The target was the RNase H type-1 domain of the Gag-Pro-Pol polyprotein from Mason-Pfizer monkey virus.

Target sequence: LNNALLVFTDGSSTGMAAYTLTDTTIKFQTNLNSAQLVELQALIAVLSAFPNQPLNIYTDSAYLAHSIPLLETVAQIKHISETAKLFLQCQQLIYNRSIPFYIGHVRAHSGLPGPIAQGNQRADLATKIVAS

Starting minibinder, 93 residues: QLPVELRKLEGLSEEEVEELPPYFVFPVGGRGLSEEELLEAAEEAVEKARAIHDAIEEMAEDEEDYDPDRYEGYRWYADYDPDRDQIIVYLSR

The two are predicted to dock like this:
């Protein structure tokens, strides 16, 4: 999306979720123990924090990048897992938006120069608590 | 063979709904679609449901009560509801 806020999400198996804006990183502890679930929680936090801004979100989870946009096309989901509750929460946030978003996949640790690859690297480092 | 219970979701208790297999409802938004176009929409709906389901299952494997074989032997089905102009995609067996 043009003129959209660029955001990178990441999560660690220790439960630390993070998202990175151009010049800031927001991180918070979750009670989740899966890196992908923690990253989904970070995505939910981004959607909650910026409900009225166009967003370009990048994740290193191919599952999230592929599945989350599809939630916009689904009228109803029934699934019995606790994980599905997070997807439904995310879907509700998406439905409540009047302004578009994009979510794309970036490969972690590519080492290539560029704002997208470097932004994911910063978010990834923040979730690993290496600076603390 | 379509499960009749999936078409009568109103009136079910929360516990009864939780016992149903996973399902996904997609609006088609296409009055006058040909049979071929409707089949293509159903195939697309199945692909979307599979992608969402696979993501949920991949991330759920660490849940306390996760059973990786819960849906073993299940197949994906799609059915078109012309009254609501929706495609229902579900696992069943």
């Amino acid at each position: 999306l043009n003129n959209a806020l660029l955001v990178f999400t990441d999560g660690s198996s220790t439960g630390m979720a993070a998202y990175t804006l151009t010049d800031t990183t927001i991180k918070f502890q979750t009670n989740l123990n899966s890196a992908q679930l923690v990253e989904l929680q970070a995505l939910i936090a981004v959607l909650s924090a910026f409900p009225n801004q166009p967003l370009n979100i990048y994740t290193d989870s191919a599952y999230l990048a592929h599945s989350i946009p599809l939630l916009e096309t689904v009228a109803q989901i029934k699934h019995i897992s606790e994980t599905a509750k997070l997807f439904l929460q995310c879907q509700q946030l998406i439905y409540n938006r009047s302004i578009p978003f994009y979510i794309g996949h970036v490969r972690a640790h590519s080492g290539l120069p560029g704002p997208i690859a470097q932004g994911n690297q910063r978010a990834d480092l923040a979730t690993k608590i290496v600076a603390s | 063979q379509l499960p009749v219970e999936l078409r009568k979701l109103e009136g079910l208790s929360e516990e009864e709904v939780e016992e149903l297999p996973p399902y996904f409802v997609f609006p088609v938004g296409g009055r006058g679609l040909s049979e071929e176009e409707l089949l293509e929409a159903a195939e697309e709906a199945v692909e979307k449901a599979r992608a969402i389901h696979d993501a949920i299952e991949e991330m759920a494997e660490d849940e306390e009560d996760y059973d990786p074989d819960r849906y073993e032997g299940y197949r994906w089905y799609a059915d078109y509801d012309p009254d609501r102009d929706q495609i229902i995609v579900y696992l069943s067996r």

All structures and binding effects described here were computed, and none has been tested by experiment.

## Step 1: V17L

The first substitution was V17L, in the binder's first helix, and it left the starting design as the better predicted binder. Valine had only grazed the target's Lys78, and the larger leucine did no more. Elsewhere, binder Pro27 lost its packing against target Ala75, as did binder Glu63 against target Glu82, though nothing local explained why. The starting design remained the parent, the best design so far and the base for the next step.

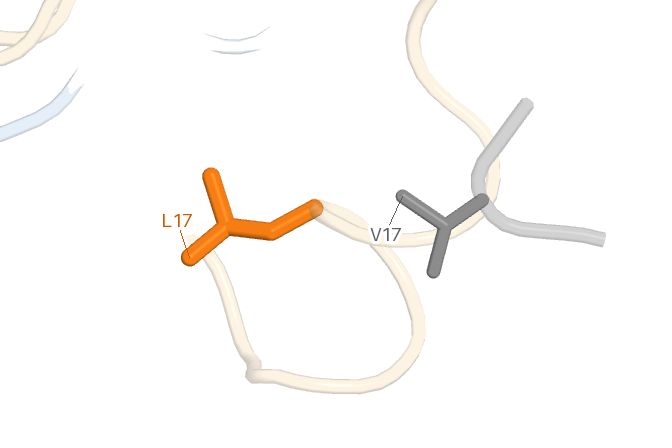
V17L, with the old side chain in gray overlaid on the new pose and the new one in orange; target residues, blue in close-ups, are too distant to appear here. Each close-up shows one of several predicted models, with close polar atoms joined by dashes; the text counts only contacts that most of the models share.

## Step 2: L9Y

What L9Y did, in a binder loop, was slightly reduce predicted binding. Neither leucine nor tyrosine held a steady contact with the target. Packing shifted elsewhere, with binder Tyr71 replacing binder Pro22 against target His79, for example, so any cost was probably indirect. The substitution was dropped.

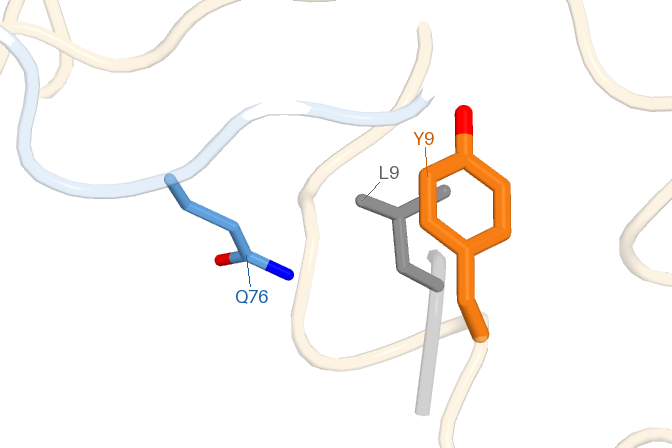
L9Y, shown with target Gln76.

## Step 3: H53N

With H53N in the binder's second helix, the target was predicted to be engaged about as well as by the parent. Histidine had hydrogen-bonded to target His79, and asparagine did the same. Both side chains can donate and accept hydrogen bonds, which may be why either served. The parent kept His53.

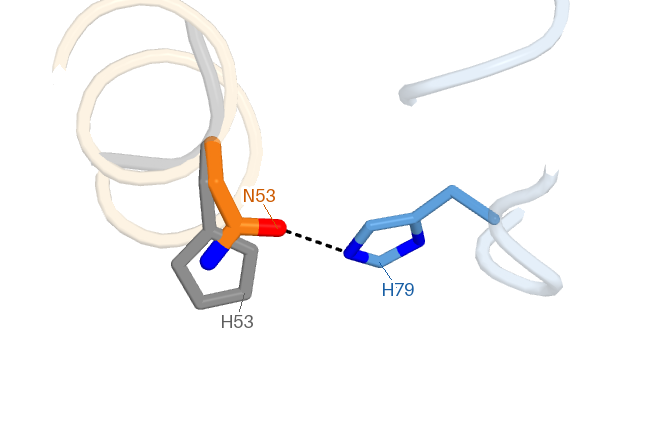
H53N, shown with target His79.

## Step 4: Y23L

The modeled interaction of the Y23L variant lost strength against the parent. Binder Tyr23 sat in a strand that paired with a target strand, backbone to backbone. Its side chain lay against target Gln76 and Lys78 and hydrogen-bonded to Gln76. Leucine preserved only the backbone bond to Lys78, suggesting that a broad ring covered these long target side chains better than a short, branched group could. Tyrosine stayed.

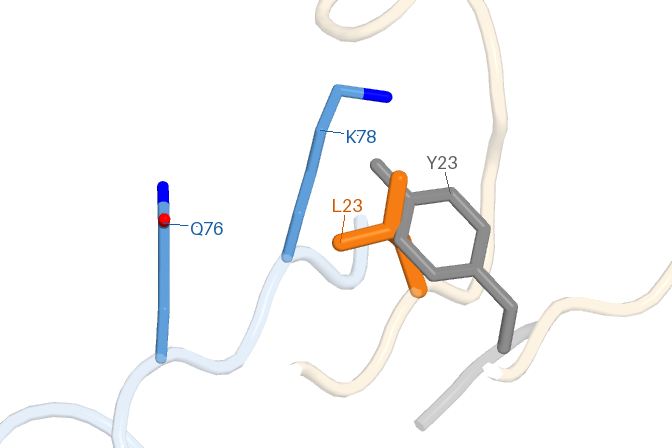
Y23L, shown with target Gln76 and Lys78.

## Step 5: P27H, A55W, D62Y and E63K

Next came P27H, A55W, D62Y and E63K together; relative to the parent, predicted binding deteriorated sharply. In the parent, Pro27 touched target Ala75, Ala55 sat against target Tyr63 and Phe87, Asp62 met target Ser34, and Glu63 hydrogen-bonded to target Glu82 and Thr83.

The variant could not be placed reliably on the target, so its contacts were unknown. Tryptophan may have been too bulky for alanine's space, or the charge reversal at binder position 63 may have upset the hydrogen bonds, but no single cause could be isolated. All four were discarded.

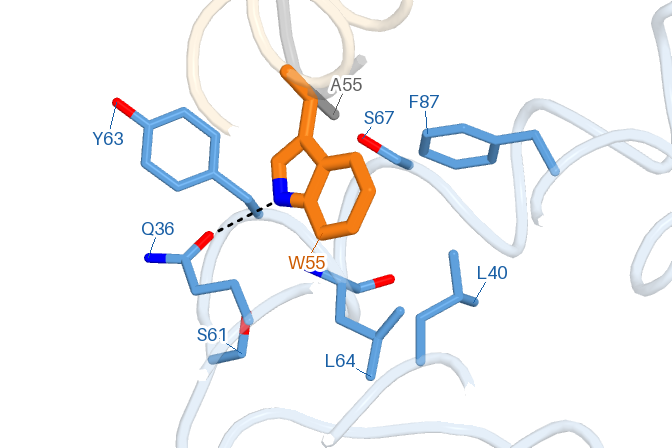
A55W, shown with target residues including Tyr63, Leu64, Ser67 and Phe87.

## Step 6: F24I, P27M, K48R and D54F

When F24I, P27M, K48R and D54F went in, the parent was roughly matched as a predicted binder. In the binder's strand, Ile24 added target Val74 to the existing contact with Ile77, while Met27 traded target Ala75 for Thr73 and Tyr95, forming a backbone bond to Thr73. In the binder's second helix, Arg48 stayed on target Leu70 and also hydrogen-bonded to Thr73, and Phe54 settled against target Tyr63, which aspartate had hardly reached.

However, binder Ala55 lost its packing with target Tyr63 and Phe87, so gains and losses may have canceled. The set was not kept.

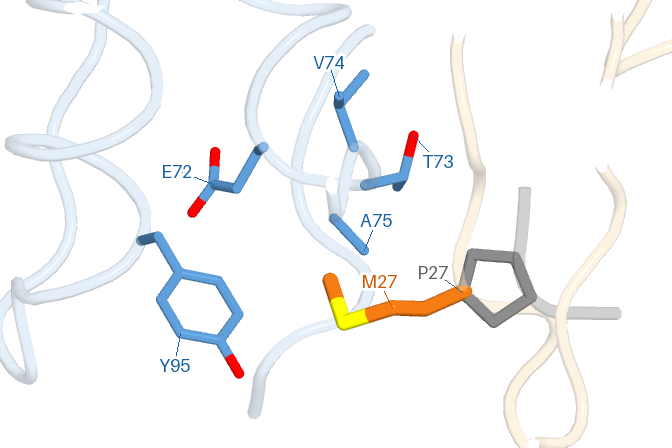
P27M, shown with target Glu72, Thr73, Val74, Ala75 and Tyr95.

## Step 7: A51I

What A51I did, in the binder's second helix, was give predicted binding a slight boost. Alanine had only brushed His66, Ser67 and Leu70 on a target helix, whereas isoleucine packed against all of them. With no other contact changing, the likely explanation was that the larger hydrophobic side chain filled spare room between the helices. This variant became the parent.

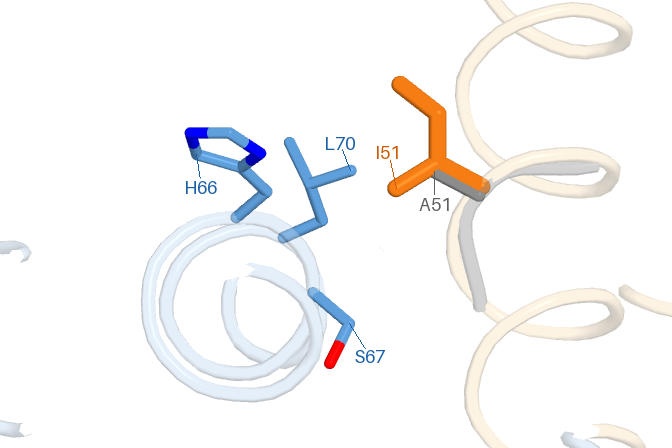
A51I, shown with target His66, Ser67 and Leu70.

## Step 8: I51L, E58W and A60Q

With I51L, E58W and A60Q in the second helix, the binder was expected to engage the target less well than the parent did. Binder Trp58 kept the contact with target Tyr63 and added Gln36, and binder Gln60 rested on target Thr83, which alanine had only skimmed.

Binder Leu51, though, held target Leu70 while losing His66 and Ser67. Leucine has the same atoms as isoleucine but branches farther from the backbone, so shape may have mattered. The hydrogen bond from binder Glu57 to target His79 also vanished, leaving the cause uncertain. The parent stood.

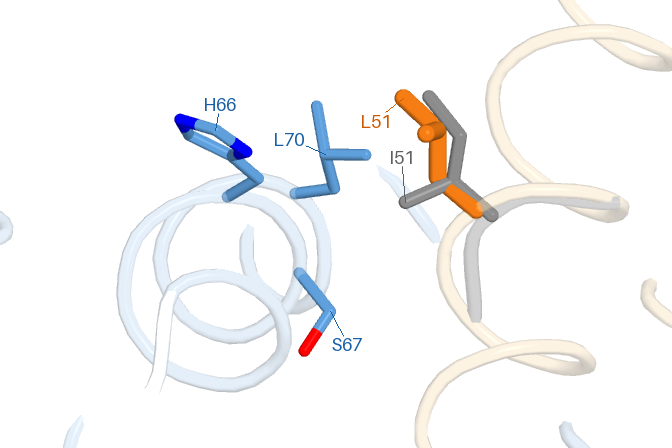
I51L, shown with target His66, Ser67 and Leu70.

## Step 9: P22V, E58R and R70E

This step combined P22V, E58R and R70E; relative to the parent, predicted binding improved. The substituted residues changed few contacts themselves. Val22 still lay against target His79, Arg58 still lay against target Tyr63, and the loop residue at position 70 swapped a glancing contact with target His79 for one with Ile80.

Next door to Val22, however, binder Pro21 gained packing and a backbone hydrogen bond with target Ile80. Replacing a rigid proline at position 22 may have let the strand pairing extend, although P22V was never tried alone. All three substitutions were carried forward.

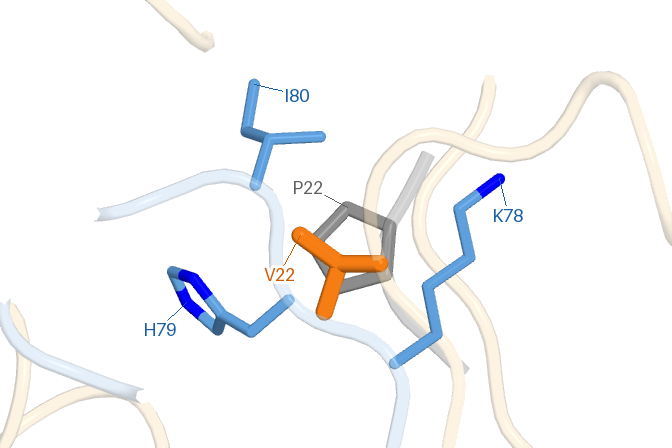
P22V, shown with target Lys78, His79 and Ile80.

## Step 10: V28A, R58E and D85N

The modeled interaction of the variant with V28A, R58E and D85N kept about the strength of the parent. Binder positions 28, in a loop, and 85, in a strand, had no lasting target contact before or after. The restored Glu58 stayed against target Tyr63 and hydrogen-bonded to target Gln36, while binder Asp62 lost its bond to target Ser34. Either charge seemed tolerable at position 58. The parent was unchanged.

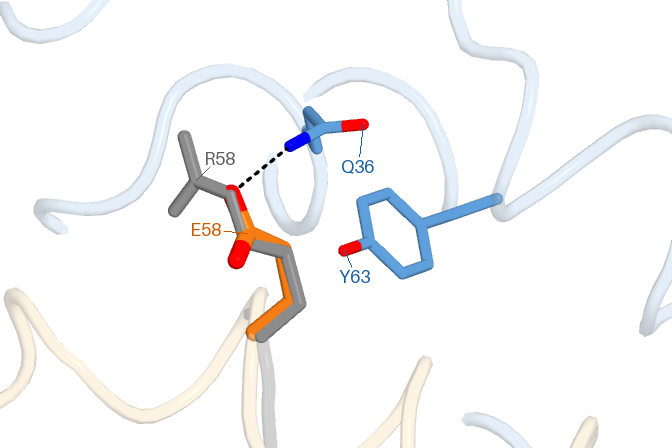
R58E, shown with target Gln36 and Tyr63.

## Step 11: I51Y, R58F and Y71S

Once I51Y, R58F and Y71S were made, the parent was the better predicted binder. Binder Tyr51 retained isoleucine's partners, reached target Tyr63, and hydrogen-bonded to target His66 and the backbone of Ala62. Binder Phe58 touched target Gln36 as well as Tyr63.

On the other side of the ledger, binder Ser71 gave up tyrosine's faint contacts with target His79 and Ile80, binder Pro21 lost its hold on Ile80, and binder Ala55 left target Phe87. The new rings may have nudged the binder out of position, gaining local contacts at the expense of the strand pairing. None of the three was kept.

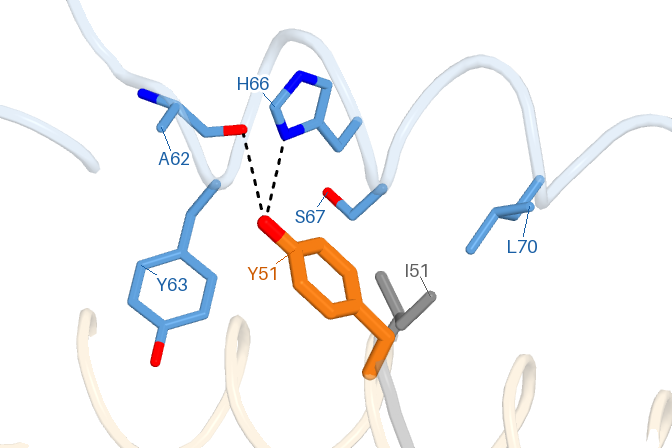
I51Y, shown with target Ala62, Tyr63, His66, Ser67 and Leu70.

## Step 12: Y23F

What Y23F did, essentially, was leave predicted binding as it was. Phenylalanine lacks tyrosine's hydroxyl, so the side-chain hydrogen bond to target Gln76 disappeared, but the packing against Gln76 and Lys78 and the backbone bond survived. Set beside the leucine in step 4, this suggested that the ring mattered more than the hydroxyl. The parent retained Tyr23.

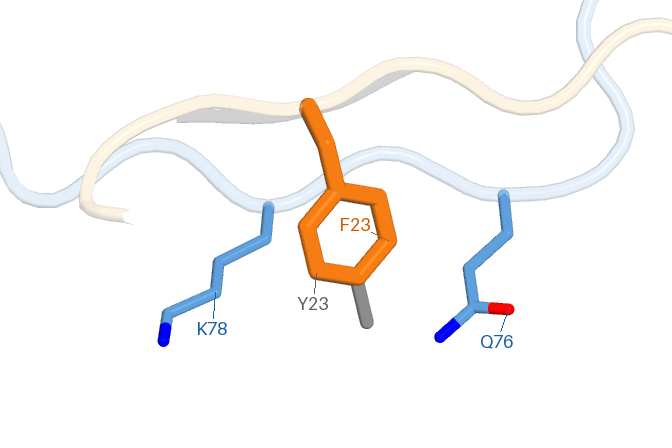
Y23F, shown with target Gln76 and Lys78.

## Step 13: V17L, R50Q, R58E and D85N

With V17L, R50Q, R58E and D85N in place, the target was predicted to be engaged better than by the parent. In the binder, Leu17 still only grazed target Lys78, Glu58 still met target Tyr63, and positions 50 and 85 remained without steady contacts. Elsewhere, binder Met59 regained target Tyr63 and binder Glu63 picked up target Leu32 and Asn33, while binder Asp62 lost its bond to target Ser34.

These contacts did not clearly explain the gain. V17L alone had been unfavorable in an earlier parent, and R58E and D85N had been part of a neutral set. R50Q was the only newcomer, but the combination could equally have been responsible. All four passed into the new parent.

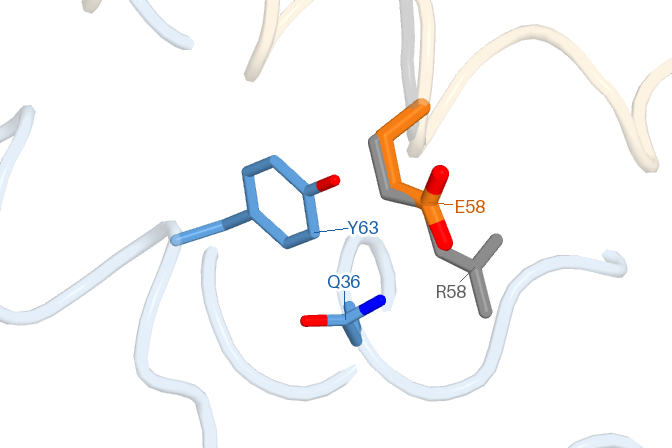
R58E, shown with target Gln36 and Tyr63.

## Step 14: L20Q, V22H, I51Q and E58L

The modeled interaction of the variant with L20Q, V22H, I51Q and E58L lost a great deal of strength against the parent. In the binder, Gln20 kept the backbone bond to target Lys78 and Leu58 stayed on target Tyr63. His22 held target His79 and added packing and a hydrogen bond with Ile80, and Glu18 gained a salt bridge to target Lys78.

Binder Gln51, however, kept only target Leu70, losing His66 and Ser67. Binder Pro21, Phe24 and Ile52 also came away from target Ile80, Val74 and Leu71, respectively. A polar amide at position 51 and thinner hydrophobic packing were plausible causes, but the four substitutions could not be separated. They were discarded.

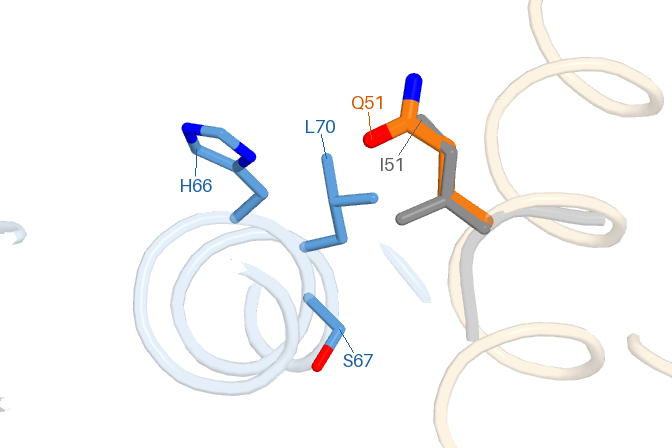
I51Q, shown with target His66, Ser67 and Leu70.

## The final design and what the target wants

The best design came from step 13 and was predicted to bind far better than the start, with moderate confidence in its modeled interface. It carried V17L, P22V, R50Q, A51I, R70E and D85N, with position 58 back at its original glutamate.

Final sequence: QLPVELRKLEGLSEEELEELPVYFVFPVGGRGLSEEELLEAAEEAVEKAQIIHDAIEEMAEDEEDYDPDEYEGYRWYADYDPDRNQIIVYLSR

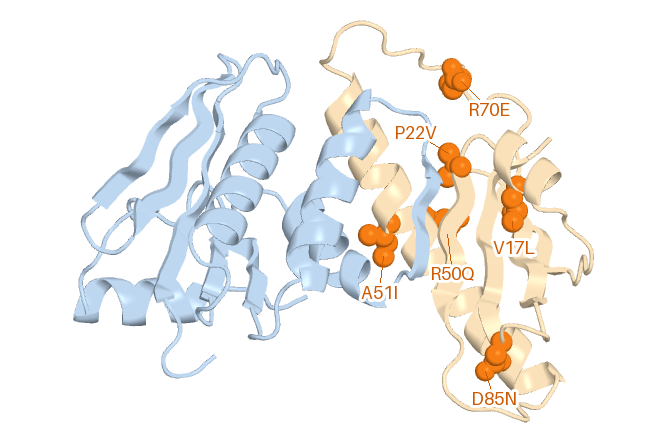
The final complex, with the target in pale blue, the binder in pale orange and side chains that differ from the start as orange spheres.

The predictions favored a binder whose residues 21 to 25 paired, through the backbone, with the target stretch from Ala75 to Ile80. Binder position 23 did best with an aromatic ring, tyrosine or phenylalanine, over target Gln76 and Lys78. Valine at binder position 22 accompanied the extension of that pairing to Ile80.

Along the binder's second helix, they favored well-fitted hydrophobic side chains. Ile51, against target His66, Ser67 and Leu70, had the most direct support. Binder Ile52, Ile56 and Met59 were never varied, but together with the small Ala55 they covered a target surface including Leu37, Tyr63, Leu71 and Phe87. Binder position 53 accepted histidine or asparagine as a hydrogen-bond partner for target His79, and position 58 accepted glutamate or arginine.

The clearest thing to avoid at the interface was losing the ring at binder position 23. Leucine, tyrosine or glutamine at 51, tryptophan at 55, hydrophobic residues at 58 and lysine at 63 appeared only in weaker predicted binders, though always alongside other substitutions. Added contacts often failed to help when existing ones were lost, so the predictions favored keeping the strand pairing and the helix packing intact together.